Designing a minibinder for a DUF6968 domain-containing protein

Greasy, polar and acidic side chains lie close together at this site on a DUF6968 domain-containing protein from Xanthomonadaceae, many of them in loops. The chemical problem is to cover nonpolar surface without stranding groups that would otherwise hydrogen-bond to water. All structures and binding effects described here are computed predictions, not measurements.

Target sequence: MTERIAERSLQYAVRGGGQRKDLVIRIFSPFIVPVGSVNFEVDGVVAGCRWELEGLPEKVSDTTYGADSVQALQLAANIDGVLAALRDKYDFYFRSGEPYFED

Starting 82-residue binder: MRAEVREISEEEALRGANISEERLEELVARGAEPYRVRGKGGKVAYVFMDPYGNYVLYSPEELDDRSARLVRSAVLAYMRAR

The predicted pose of the binder on its target:
Amino acid sequence: MTERIAERSLQYAVRGGGQRKDLVIRIFSPFIVPVGSVNFEVDGVVAGCRWELEGLPEKVSDTTYGADSVQALQLAANIDGVLAALRDKYDFYFRSGEPYFED
Amino acid sequence: MRAEVREISEEEALRGANISEERLEELVARGAEPYRVRGKGGKVAYVFMDPYGNYVLYSPEELDDRSARLVRSAVLAYMRAR
């Protein structure tokens, strides 16, 4: 059973001065990749970890994979790359109102 | 089986991914670096990945969704370890 184990609350706005809205990042418990569930196996990759963003107009979620549950979790928790990829559409902020990215 | 990601040259990427020089230049201009991922049974996938994890994958055989994510994650783990 996959359960939420961590979350972080941020804010976003549509680029171009839109109203600020809540954004929540959720991370779920790591799992072991089932044998035979893939058509390309990378030796030493055995665990997955799902994450999602809630609050954006589009659904954003994915699963990261690693050699163990810790590595899969570490990759899932590193949200900066995900947010950076979305900056062509959105500006992101901490709950304090400060910009998430410094540029 | 051994850990299976290595950073490769642009020349190796051109041949392995079977892409045009123009396509390679476009990917590199976006900040992507080329990697090769070896899978079980001698399978190979080529990945261009930027520091944020945005990627394009080239493989002789079509990968299912989970496999593509495994390949991406393997490259990300490699990048963080170097």

Each mutant is built from and compared with the template, the best design so far. Residues belong to the binder unless marked as the target's.

1. Q: What happens on changing loop residue Gly41 to Ser? A: The mutant underperforms the template badly in silico. Gly41 has no lasting target contact, yet with serine no reliable binding pose is predicted. Contacts do not explain this, though the loop may need glycine's backbone freedom.

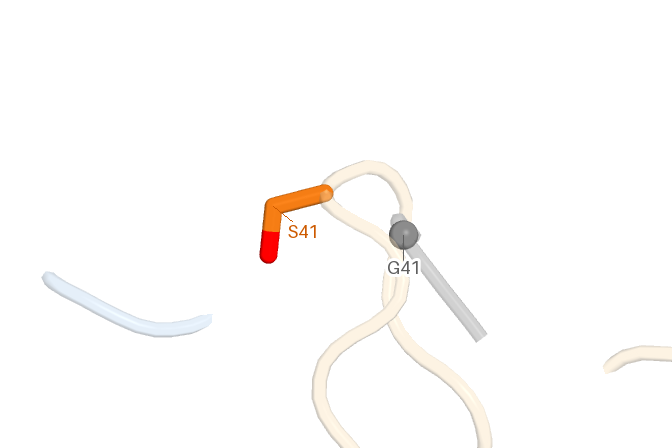
Gly41 to Ser, with no target residue near enough to draw; close-ups show old side chains in gray, new ones in orange and target residues in blue. Here and below, any dashes link polar atoms that lie close in one sampled model; a bond that most other predictions lack is treated as absent in the text.

2. Q: How does Leu63 to Ile, in a loop, fare with Arg69 to Leu, in helix 3? A: The pair underperforms in silico. Leu63 rests on target Phe40, while Arg69 lies against target Tyr65 and forms a salt bridge with target Asp62. The mutant has no dependable pose. Losing the charge pair may matter, but either substitution could be responsible.

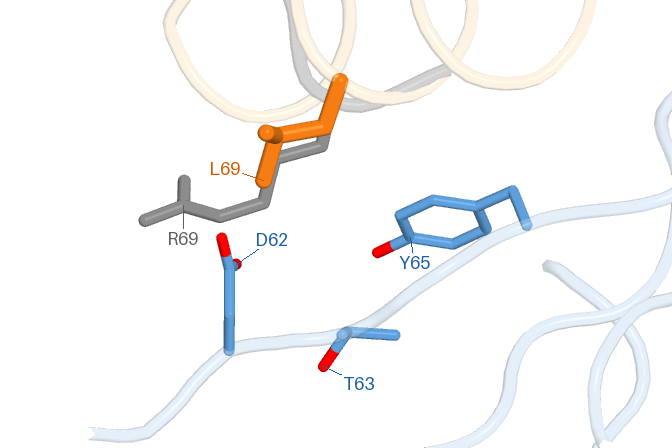
Arg69 to Leu, with target Asp62, Thr63 and Tyr65.

3. Q: What about Arg66 to Tyr with Ser67 to Ile, both in helix 3? A: This mutant greatly underperforms in silico. Arg66 hydrogen-bonds to target Ser37 and Tyr65, and Ser67 to target Asn39 and the backbone of target Phe40. The mutant cannot be placed with confidence. Isoleucine lacks serine's hydroxyl, a plausible cause that this pair does not isolate.

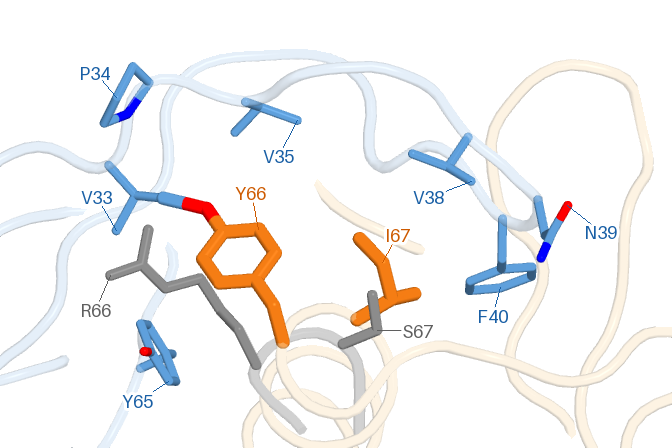
Arg66 to Tyr and Ser67 to Ile, with target residues including Val38, Asn39, Phe40 and Tyr65.

4. Q: Does Val44 to Leu, in strand 3, make a difference? A: It underperforms in silico. Both side chains only graze target Phe40. Elsewhere, helix 3 gains some packing, but Val37 leaves target Val42 and Lys40 loses its salt bridge to target Glu41, so the cost may be indirect.

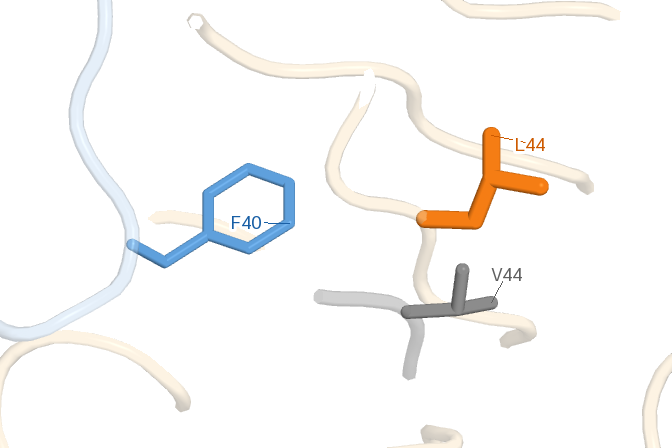
Val44 to Leu, with target Phe40.

5. Q: What follows from Gly39 to Ser, in strand 2, plus Arg66 to Ile, in helix 3? A: The mutant outperforms in silico and becomes the template. Ser39 packs against target Phe40 and Glu41, which glycine hardly reaches. Ile66 gives up arginine's hydrogen bonds but still covers target Val38 and Tyr65, suitable partners for a nonpolar side chain. Lys40 also switches its salt bridge from target Glu41 to target Asp43. Closer packing may explain the gain, but neither substitution can be credited alone.

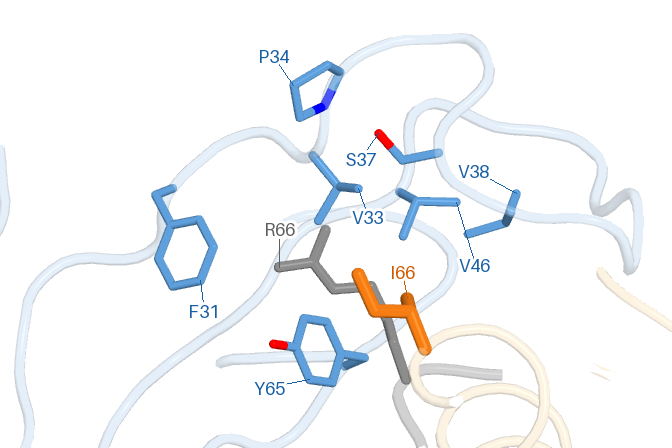
Arg66 to Ile, with target residues including Val33, Ser37, Val38 and Tyr65.

6. Q: What does Val71 to Ala do in helix 3? A: Performance is about level in silico, and the template keeps valine. Alanine still touches target Phe40, suggesting that a smaller nonpolar group suffices here.

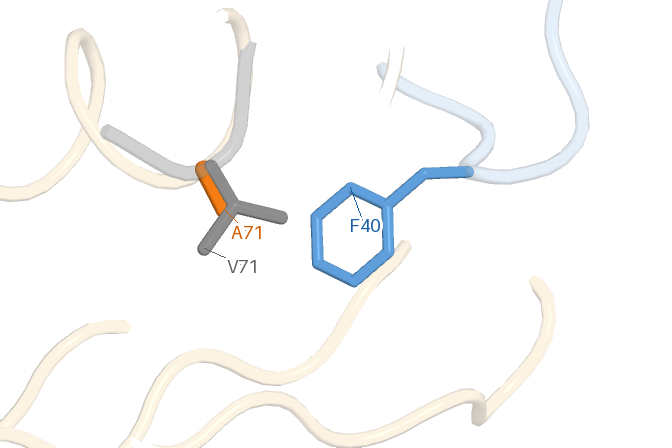
Val71 to Ala, with target Phe40.

7. Q: How does Lys43 to Tyr, in strand 3, combine with Ser67 to Gln, in helix 3? A: In silico, the combination underperforms by a wide margin. Both original residues hydrogen-bond to the backbone of target Asn39 and lean on target Phe40. No reliable pose emerges for the mutant. The bulkier replacements may not fit around this target loop, although their effects cannot be separated.

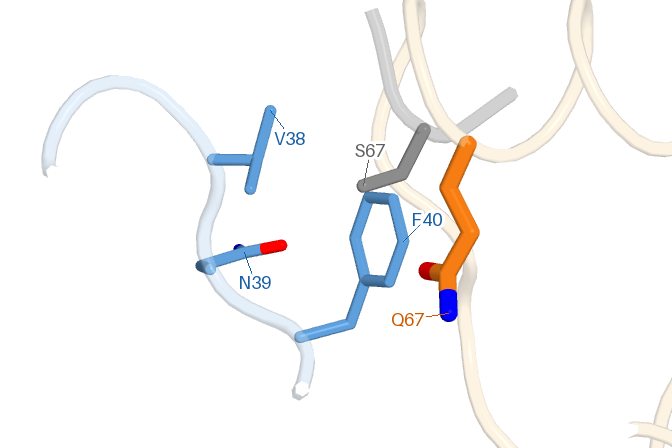
Ser67 to Gln, with target Val38, Asn39 and Phe40.

8. Q: What if the only substitution is Lys43 to Thr? A: The mutant underperforms in silico. Threonine keeps neither the bond to target Asn39 nor the packing against target Phe40. Val44 now meets that target phenylalanine, but Val37 and Ser39 lose it. Lysine's long chain, tipped with a hydrogen-bond donor, probably provides reach that threonine lacks.

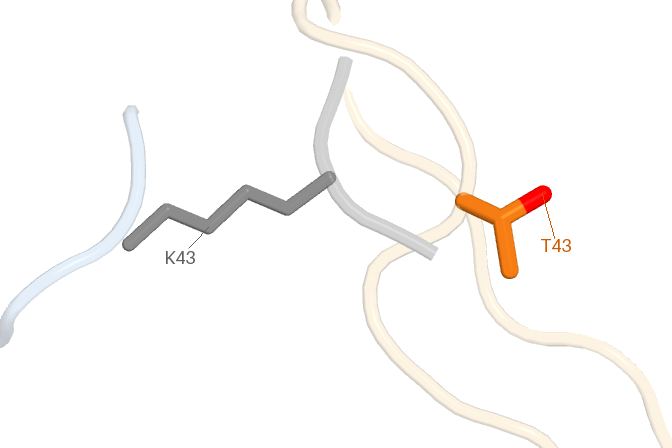
Lys43 to Thr, with the old binder overlaid on the new pose and no target residue near enough to draw.

9. Q: How does Arg2 to Asn, in a loop, compare? A: It roughly matches the template in silico and is not kept. Arg2 makes a backbone hydrogen bond with target Asp43, touches target Ala67 and pairs with target Asp68. Asparagine merely brushes the first two. These contacts near the chain's end apparently contribute little.

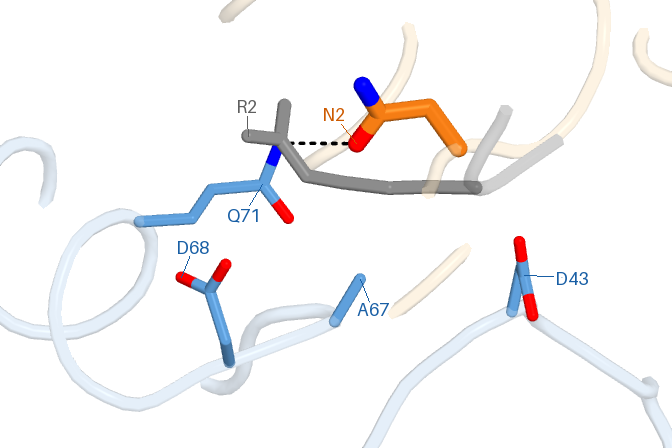
Arg2 to Asn, with target Asp43, Ala67, Asp68 and Gln71.

10. Q: What comes of Arg69 to Tyr with Val71 to Glu, both in helix 3? A: The pair underperforms severely in silico. Arg69 pairs with target Asp62 and bonds to the backbone of target Thr63, while Val71 touches target Phe40. The mutant yields no trustworthy pose. Removing a salt bridge or putting a charge against an aromatic ring could each be costly.

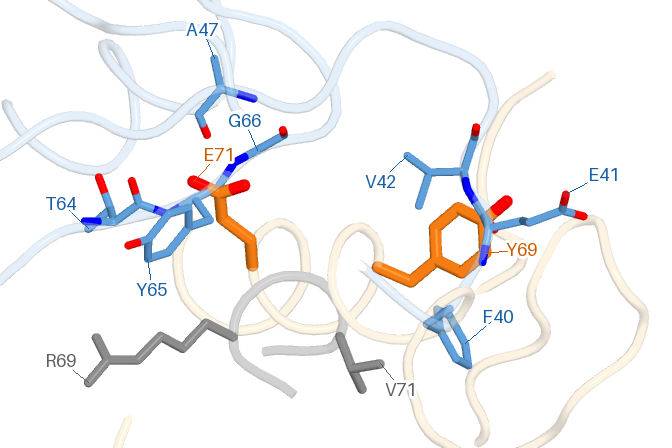
Arg69 to Tyr and Val71 to Glu, overlaid on the earlier design's pose, with target residues including Phe40, Val42 and Tyr65.

11. Q: What about Asp64 to Ser, in the loop before helix 3? A: It outperforms in silico and is carried forward. Aspartate touches target Val38 and hydrogen-bonds to target Asn39. Serine still bonds to that asparagine and adds a bond to the backbone of target Ser37, while Ile66 shifts from target Val38 to target Val33. A small, neutral hydroxyl may sit more comfortably than a carboxylate beside backbone carbonyls.

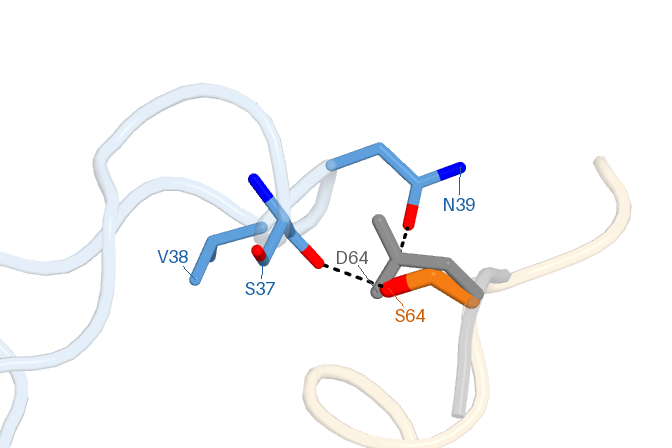
Asp64 to Ser, with target Ser37, Val38 and Asn39.

12. Q: How does Ala74 to Met fare in helix 3? A: This mutant outperforms in silico and takes over as template. Alanine makes no persistent contact, whereas methionine reaches target Phe40 and Val42. Its flexible, nonpolar chain probably fills unused space. Leu70 also gains target Ala67 and Ala77 gains target Gln71, although Lys40 loses its salt bridge.

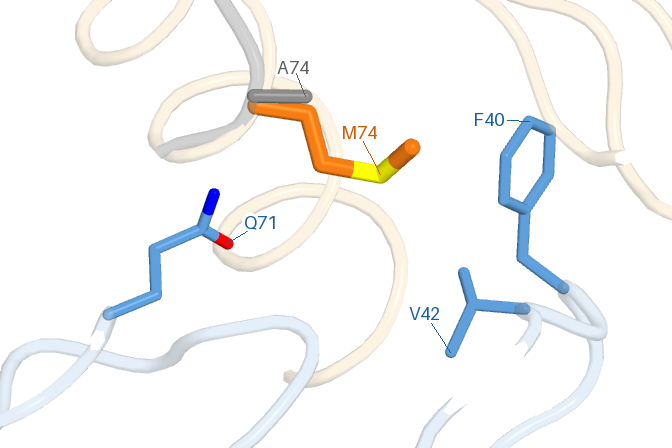
Ala74 to Met, with target Phe40, Val42 and Gln71.

13. Q: What happens with Arg2 to Glu, in a loop, and Met74 to Arg, in helix 3? A: Together they underperform heavily in silico. Position 2, which only skims target Asp43 in this template, now puts a like charge near it. Arg74 loses methionine's contacts with target Phe40 and Val42. Repulsion and lost packing may both contribute.

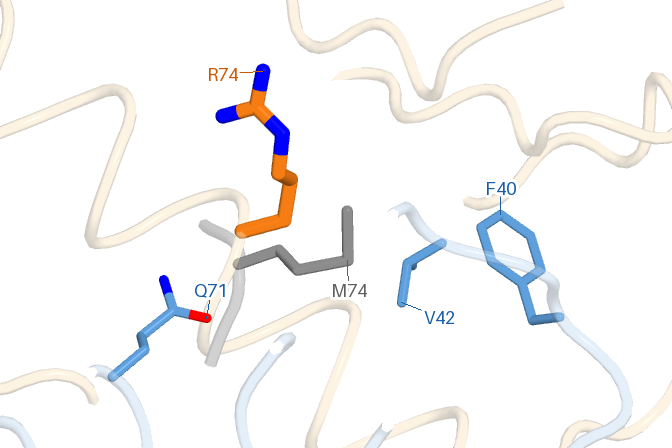
Met74 to Arg, with target Phe40, Val42 and Gln71.

14. Q: What is the effect of Ser73 to Pro in helix 3? A: The mutant greatly underperforms in silico. Serine's hydrogen bond to the backbone of target Tyr65 gives way to contacts with target Gly66, Gln71 and Leu75. These apparently cannot offset the missing hydroxyl and proline's tendency to distort helices.

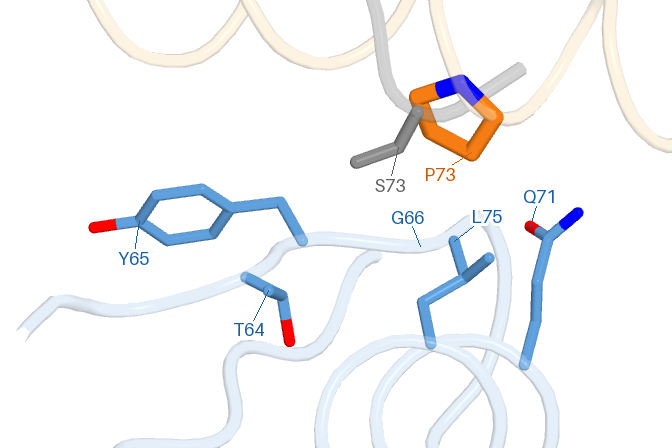
Ser73 to Pro, with target Thr64, Tyr65, Gly66, Gln71 and Leu75.

15. Q: How does Lys43 to Leu perform in strand 3? A: It underperforms by a large margin in silico. Lysine's contacts with target Asn39 and Phe40 vanish, and Val37 and Ser39 also leave target Phe40, although Val44 and Ser67 gain it. Nonpolar bulk alone seems unable to replace lysine.

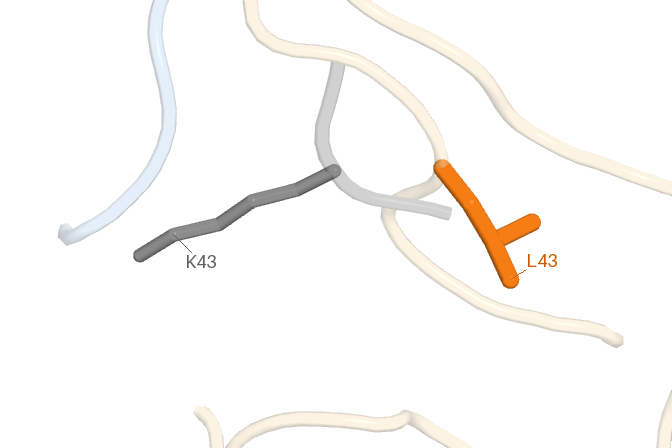
Lys43 to Leu, with the old binder overlaid on the new pose and no target residue near enough to draw.

16. Q: What about Lys43 to Asp? A: In silico, it underperforms sharply. Aspartate holds neither target Asn39 nor target Phe40, and the surrounding contacts shift as they do with leucine. Since threonine, leucine and aspartate all lose the same interactions, lysine's combination of length and an amino tip probably matters.

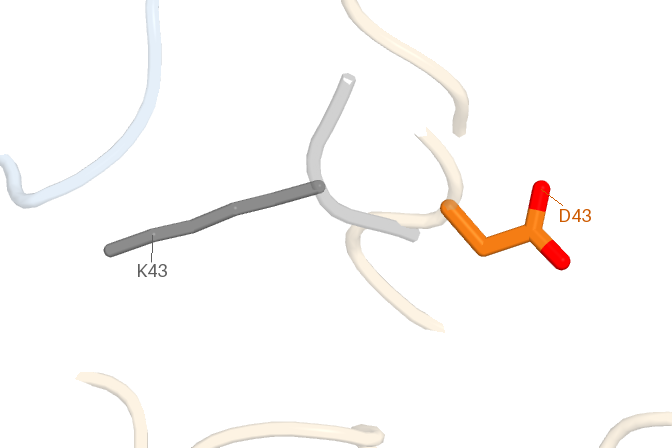
Lys43 to Asp, with the old binder overlaid on the new pose and no target residue near enough to draw.

The best design is mutant 12, carrying Gly39 to Ser, Asp64 to Ser, Arg66 to Ile and Ala74 to Met. It far outperforms the starting binder in silico, and its interface is predicted with confidence.

Final sequence: MRAEVREISEEEALRGANISEERLEELVARGAEPYRVRSKGGKVAYVFMDPYGNYVLYSPEELSDISARLVRSMVLAYMRAR

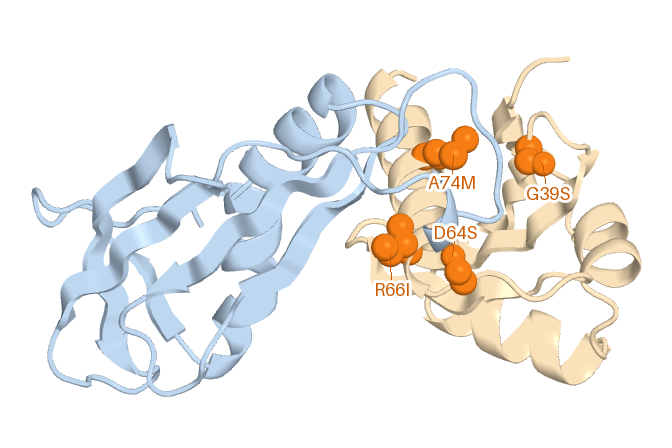
The final complex, with the target in pale blue, the binder in pale orange and side chains that differ from the start as orange spheres.

The predictions favor a binder that surrounds target Phe40 with packing from Val37, Ser39, Lys43, Leu63, Val71 and Met74. A long nonpolar side chain suits position 74, while valine or alanine serves at 71. Nonpolar Ile66, against target Val33 and Tyr65, is favored in combination with Ser39.

They also favor hydrogen bonds to the target's backbone, made by a long lysine at 43 and small serines at 64, 67 and 73, along with Arg69 opposite target Asp62. The evidence for Ser67 and Arg69 comes from their contacts and from double substitutions only. On these predictions, avoid serine at 41, leucine at 44, proline at 73 and replacement of Lys43, and be wary of charges at 71 or 74, beside target Phe40.